A histidine on an exposed loop marks this site on a peptidase A1 domain-containing protein from a flowering plant. Nearby lie strands bearing acidic side chains, and beyond them two phenylalanines.

Target: MGHFICYPPIELDVMSILSYTPLLQHPTTPDYYISVNAISINGEGRHFDGLGHGGVKLSTMVPYTTLRSHIYRSFLKNFVKATRGIPRAKRVKPFDLCLKTRTLGWTRVGLPVPQIDLELANGKNRTIFGANSMKKVSDNVACLAFVDGGKRAEQAVVIGSYQMENNFFLFDLVESRLGFSSSLFFVRTTCANFNFTSTL

Starting nanobody: QVQLVESGGGLVQPGGSLRLSCVDSRSVSGFYRHNWYRQAPGKERELVAALSKSGKTHYADSVKGRFTISRDNAKNTVYLQMRDLKPEDTAVYYCNLRIFKPGAEDPWGQGTQVTVSS

The two are predicted to dock like this:
């Protein structure tokens, strides 16, 4: 059952909680993109200036968001800096940063780590919280669920399925826009409360 | 709700200069970034310049070396100094405050027109 795209039950008006950004379609494949200016942590992040790639790819084919190496290194450096007060755990492949979580509480949207923002070209923002940024790998260890996509990755950023779980996405092909929600945990629901659809 | 007020737009000849101002009377706690966007007729709004709380700057390639974003905290004012203006810089310029806090609304100014024409 899918965890990142939901069809809401009739009693929840999910359309009222959506934000929108332009949706770009690949001319010859069933691939979809959004335009992103930066990926940032606590307002600090590298802007994607001069790359000219037309967007950030959305993928159900990879589990974790991948970043081309130079973007990944900057992203990881900023997250390491922003989490200095949290004890580290031994790396668990494929992840490069793992945290001891015993002393961390839980928020409604997961572990209390810094939020990660996809700063969209239209001035809107998609925020990724601890529930989608940190993968629990054992009882007391969670790892940053973003991975190095390599120096020659075709796309600068490919958004993976883990970062989409328990968020609603509407692929509006008629209006060429992506509707997206914040974490469904804010409205005390999960994708398990919806009928899933493979047509998204 | 709107706390941002732009000024300084106008008509200028190619090669000229303008300084846009954006007054923000609010005190914002936490993490934020000041932005200038522009929108030319028939085009999508685009990011022109950004200034983080820590003082880091970013510029669109089309304006690098010609535009400078800065902040005067004593006056709660963000500036966009535009030099060597070109006809393609003609647009409505908007200031924006990006607030990195869940549930926060990001304020926008109403815009100020910049026209570069001989």

All structures and outcomes here come from computed models of the complex, not from measurements. Numbering is sequential along each chain rather than by an antibody scheme.

Initially, the binder's Arg33 and His58 rest against that histidine, target His47, and Arg33 forms a salt bridge with target Glu119. In the binder's CDR3 loop, Phe100 lies across target Gly43, Asp117 and Glu119.

## Mutant 1: S52Y and R98K

Together, S52Y and R98K give a far better predicted binder. In CDR2, Ser52 only grazes the target, whereas Tyr52 reaches target His47 to pack and hydrogen-bond. In CDR3, Lys98 keeps the arginine's contacts with target Asn125 and adds a hydrogen bond to the Gly123 backbone. Either substitution may outweigh the lost bond from binder Ser54 to target Glu44. This mutant becomes the incumbent, the design on which further substitutions are made.

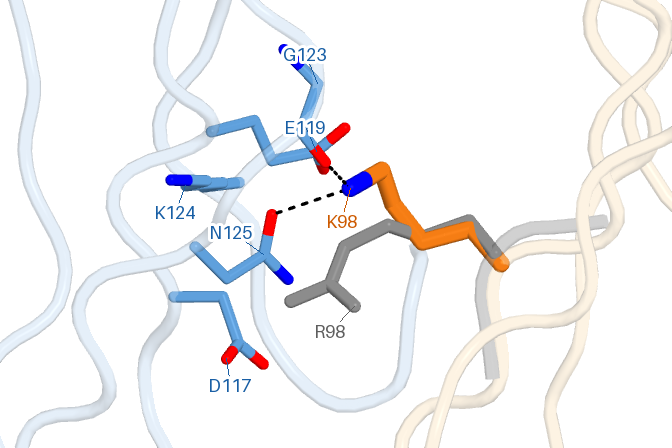
R98K near target Gly123 and Asn125, with the old side chain gray, the new one orange and target residues blue. Only one of the repeated predictions is pictured each time, with dashes for its possible hydrogen bonds; the discussion ignores those that don't recur across predictions.

## Mutant 2: F31W

The CDR1 substitution F31W ranks worse than the incumbent. Tryptophan preserves the phenylalanine's packing against target Asn42 and adds a hydrogen bond to it. However, binder Arg33 loses its bond to the target Gly43 backbone, and framework Tyr37 and Glu44 lose their packing against target Gly123 and Pro22. The larger ring may disturb how the nanobody sits. Phe31 stays.

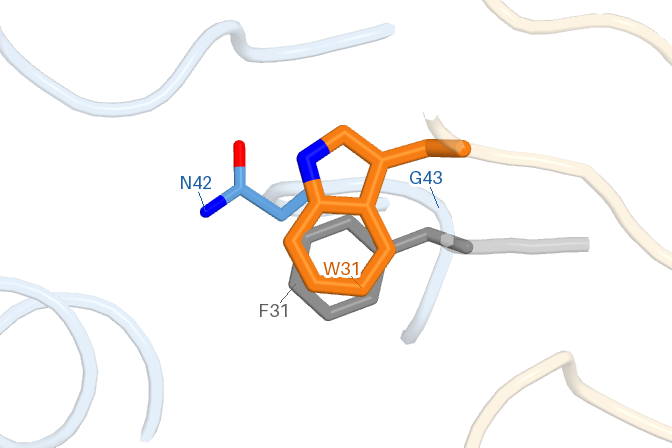
F31W beside target Asn42 and Gly43.

## Mutant 3: R33Y, K56S, K98Q and F100P

Combining R33Y, K56S, K98Q and F100P is predicted to be strongly deleterious, and the incumbent stands. The model cannot place this nanobody reliably, so its contacts are unknown. The substitutions remove the charge paired with target Glu119, the lysine bonded to Gly45, the lysine bonded to Gly123 and Asn125, and a broadly packed ring. Their effects cannot be separated.

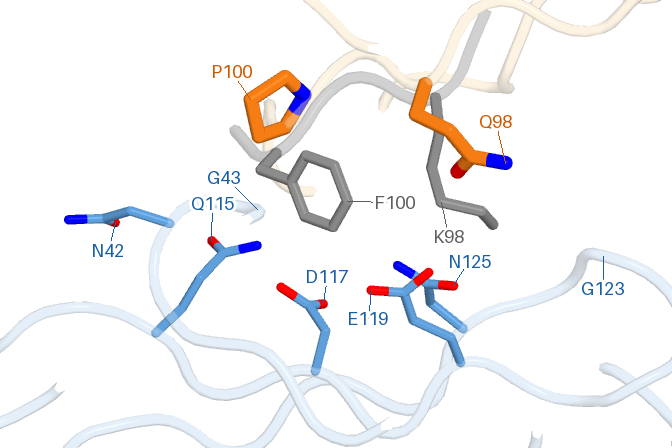
F100P and K98Q, overlaid on the incumbent's pose, near target Asp117, Glu119 and Asn125.

## Mutant 4: G103F

G103F is predicted to be neutral. Gly103 in CDR3 has no persistent partner, while phenylalanine reaches Phe186 on a target helix. Aromatic rings generally pack well together, but this contact alone brings no clear gain, and the substitution is not adopted.

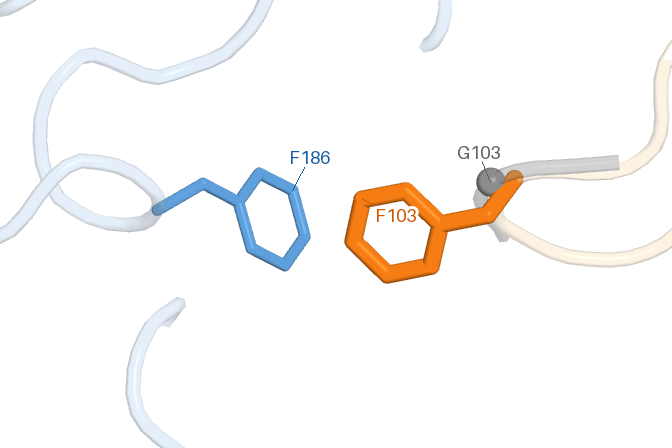
G103F beside target Phe186.

## Mutant 5: H58T and F100T

With H58T and F100T, the nanobody ranks far worse and has no dependable binding orientation. Threonine is probably too short to replace the ring of His58 against target His47, that of Phe100 against the target's loop and strand, or both. Neither is kept.

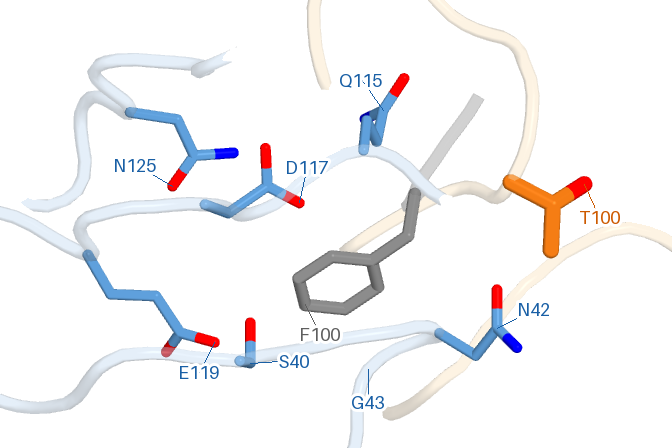
F100T among target Asn42, Gly43, Asp117 and Glu119.

## Mutant 6: Y52H and K101S

The pair Y52H and K101S is expected to hurt greatly and is set aside. The modelled complex is too uncertain to interpret. In the incumbent, Tyr52 packs and hydrogen-bonds with target His47, while Lys101 merely brushes target Gln115. Losing the tyrosine is therefore the likelier cause, though it is not isolated.

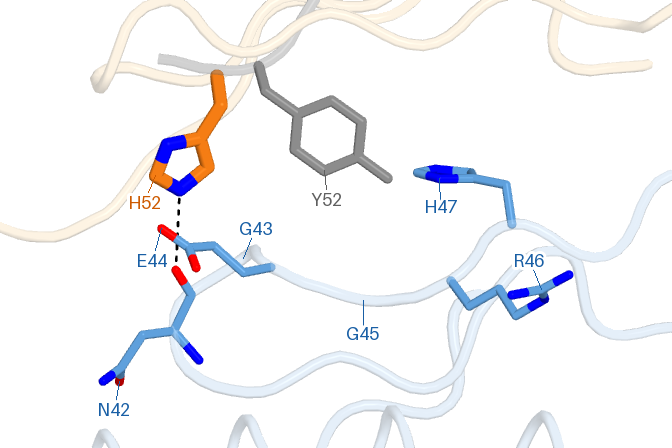
Y52H beside the target loop from Asn42 to His47.

## Mutant 7: P102R

P102R ranks about level with the incumbent, which is retained. Pro102 in CDR3 lies against target Gln115 and Phe129, and arginine keeps only the Phe129 contact. Tolerance of so different a side chain suggests that proline's rigidity is not essential here.

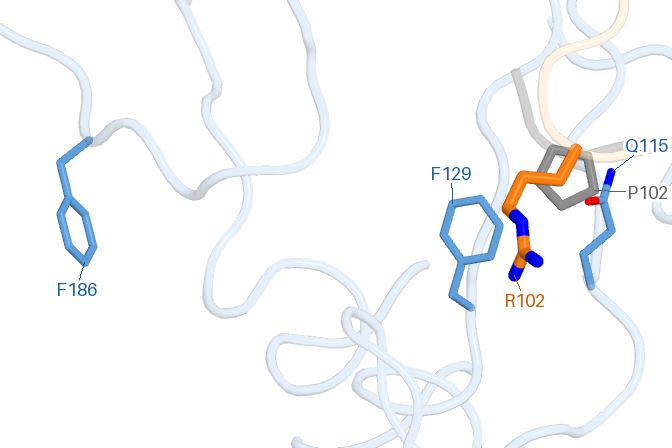
P102R near target Gln115, Phe129 and Phe186.

## Mutant 8: F100W

F100W alone yields a much poorer predicted binder, with no trustworthy placement on the target. Phe100 fits against target Asn42, Gly43, Asp117 and Glu119, and the larger indole plausibly overfills this space between loop and strand. The incumbent is unchanged.

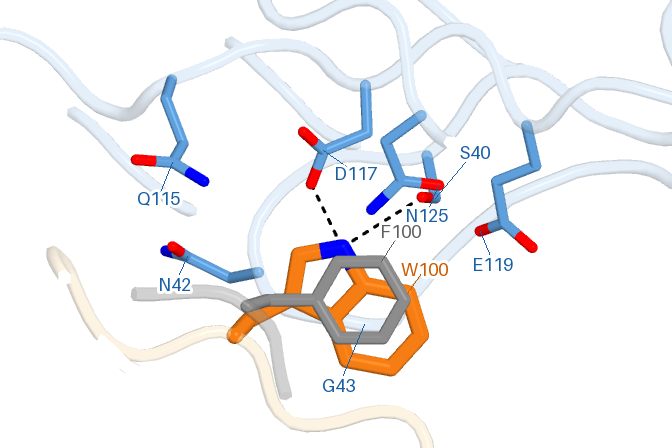
F100W among target Asn42, Gly43, Asp117 and Glu119.

## Mutant 9: Y52H, H58Q, F100Y and K101H

The mutant carrying Y52H, H58Q, F100Y and K101H ranks far worse and is dropped. It replaces both CDR2 rings that meet target His47, adds a hydroxyl near Glu119 and alters a marginal contact with Gln115. Weaker packing around the target histidine is a possible cause, but no reliable structure emerges to support it.

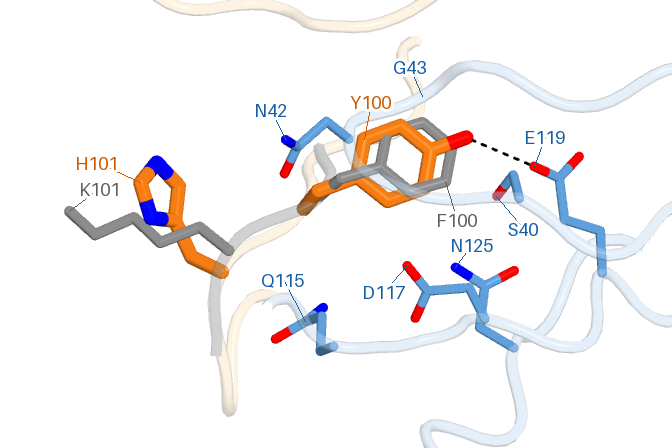
F100Y and K101H near target Gln115, Asp117 and Glu119.

## Mutant 10: A50G

A50G is predicted to be deleterious. Ala50 in CDR2 lightly touches target His47, and glycine makes no lasting contact. Binder Tyr52 and Ser54 gain contacts with the target loop, but those of Arg33 with target Gly43 and of the framework with target Gly123 and Pro22 disappear. The methyl group may help steady the binder's surface, and Ala50 remains.

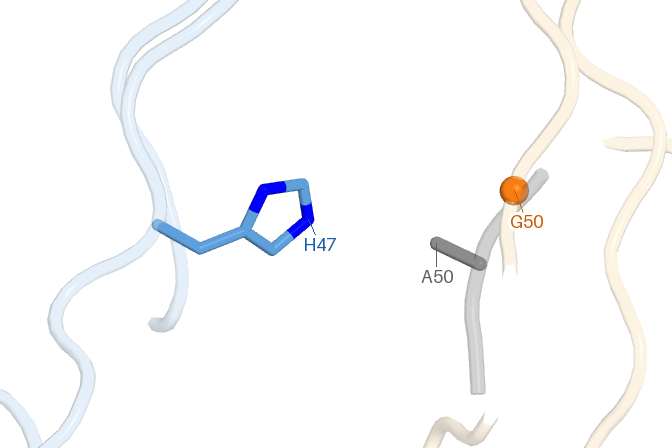
A50G beside target His47.

## Mutant 11: F100Y

On its own, F100Y is a poorer predicted binder and is not carried forward. Tyrosine keeps most of the phenylalanine's packing, trades target Asn42 for Ser40, and hydrogen-bonds to Glu119 and, through its backbone, Gln115. Yet the same Arg33 and framework contacts vanish as with F31W and A50G. New hydrogen bonds apparently need not repay a disturbed fit elsewhere.

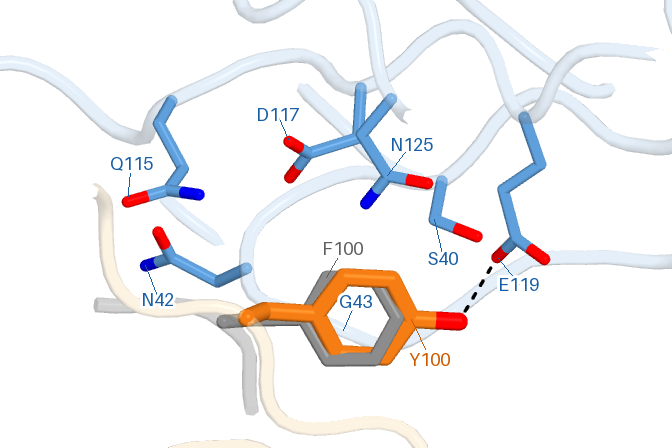
F100Y near target Ser40, Gln115 and Glu119.

## Mutant 12: K56G, F100I, P102R and G103F

Making K56G, F100I, P102R and G103F together is expected to help, and all four enter the incumbent. The nanobody shifts, and Phe103, in place of a glycine without a partner, meets a hydrophobic patch of target Val109, Phe129 and Phe186. The other positions give up contacts: Ile100 packs only against target Asn42, Arg102 just skims the surface, and Gly56 lacks the lysine's bond to target Gly45. Binder Phe31 and Tyr52 also lose packing, while Arg33 moves its backbone partner from target Gly43 to Gly45.

Since P102R and G103F are each neutral alone, the gain seems to depend on context. A smaller residue at 100 may let Phe103 settle further into the patch, but no mutant tests this directly.

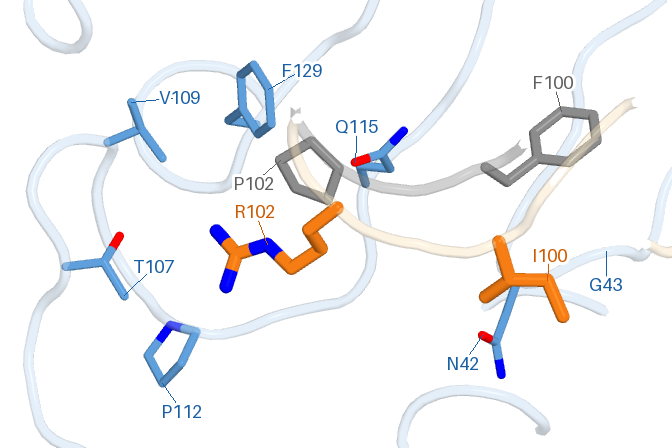
F100I and P102R near target Asn42, Thr107, Pro112 and Gln115.

## Mutant 13: F31N

F31N ranks better and joins the incumbent. Neither phenylalanine nor asparagine holds a target contact in this orientation, so direct contacts do not explain the gain. Elsewhere, binder Arg33 exchanges its bond to target Gly45 for one to His47, Tyr52 packs against that histidine again, and binder Lys53 forms a salt bridge with target Glu44. The effect may be an indirect adjustment of the loops.

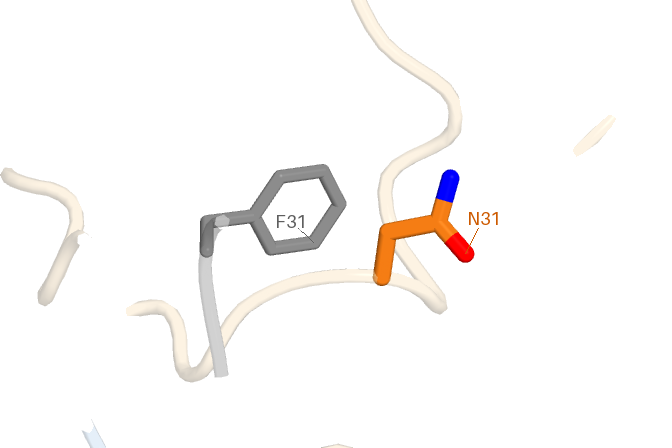
F31N, with the old binder overlaid on the new pose and no target residue near enough to draw.

## Mutant 14: Y52K and R102Y

Y52K with R102Y makes a far poorer predicted binder, so the incumbent holds. Tyr52 packs against target Arg46 and His47 and hydrogen-bonds to the histidine's backbone and side chain, whereas Lys52 hardly engages this loop. Tyr102 improves on the arginine's glancing contacts, bonding to the target Val113 backbone and lying against Gln115 and Phe129. These gains seem unable to offset the losses around His47, which include the bond from binder Arg33.

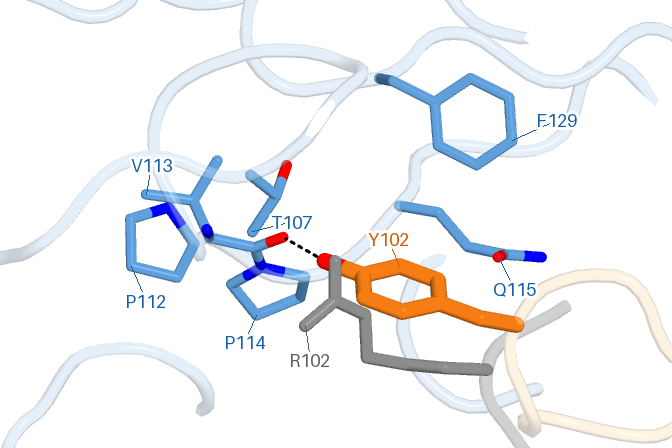
R102Y near target Val113, Gln115 and Phe129.

## Mutant 15: Y52E and F103L

Y52E and F103L are jointly predicted to be highly deleterious, and neither is retained. Glu52 makes only faint contact with the target loop that tyrosine grips. Leu103 still reaches target Phe186 but loses Val109 and Phe129. Both regions lose a broad, flat ring, and either loss could account for the result.

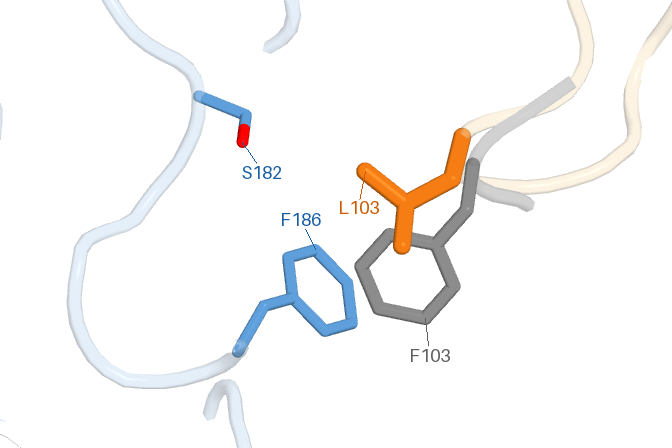
F103L near target Ser182 and Phe186, with the old binder overlaid on the new pose.

## What the target wants

The best design is mutant 13, a far better predicted binder than the starting nanobody, with a confidently modelled interface. It carries F31N, S52Y, K56G, R98K, F100I, P102R and G103F.

Final nanobody: QVQLVESGGGLVQPGGSLRLSCVDSRSVSGNYRHNWYRQAPGKERELVAALYKSGGTHYADSVKGRFTISRDNAKNTVYLQMRDLKPEDTAVYYCNLKIIKRFAEDPWGQGTQVTVSS

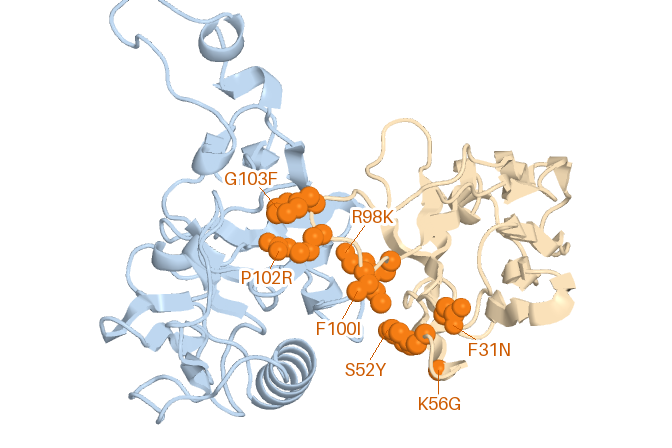
The final complex, with the target pale blue, the binder pale orange and side chains that differ from the start as orange spheres.

The predictions favor surrounding target His47 with binder Tyr52, Arg33, Leu47 and His58, the tyrosine supplying both a ring and hydrogen bonds. They favor positive side chains opposite the target's acids: Arg33 at Glu119, Lys53 at Glu44 and Lys98 at Asp117. In CDR3, they favor a compact hydrophobic residue at 100 combined with phenylalanine at 103, which covers target Val109, Phe129 and Phe186. Framework Tyr37, Glu44, Arg45 and Trp108 extend the interface around target Asn122 and Gly123.

The models argue against enlarging binder Phe31 or Phe100 and against trimming Ala50 to glycine. Every mutant that replaces Tyr52 also ranks far worse, although each carries other substitutions. An added contact is best judged by what happens to the rest of the predicted interface.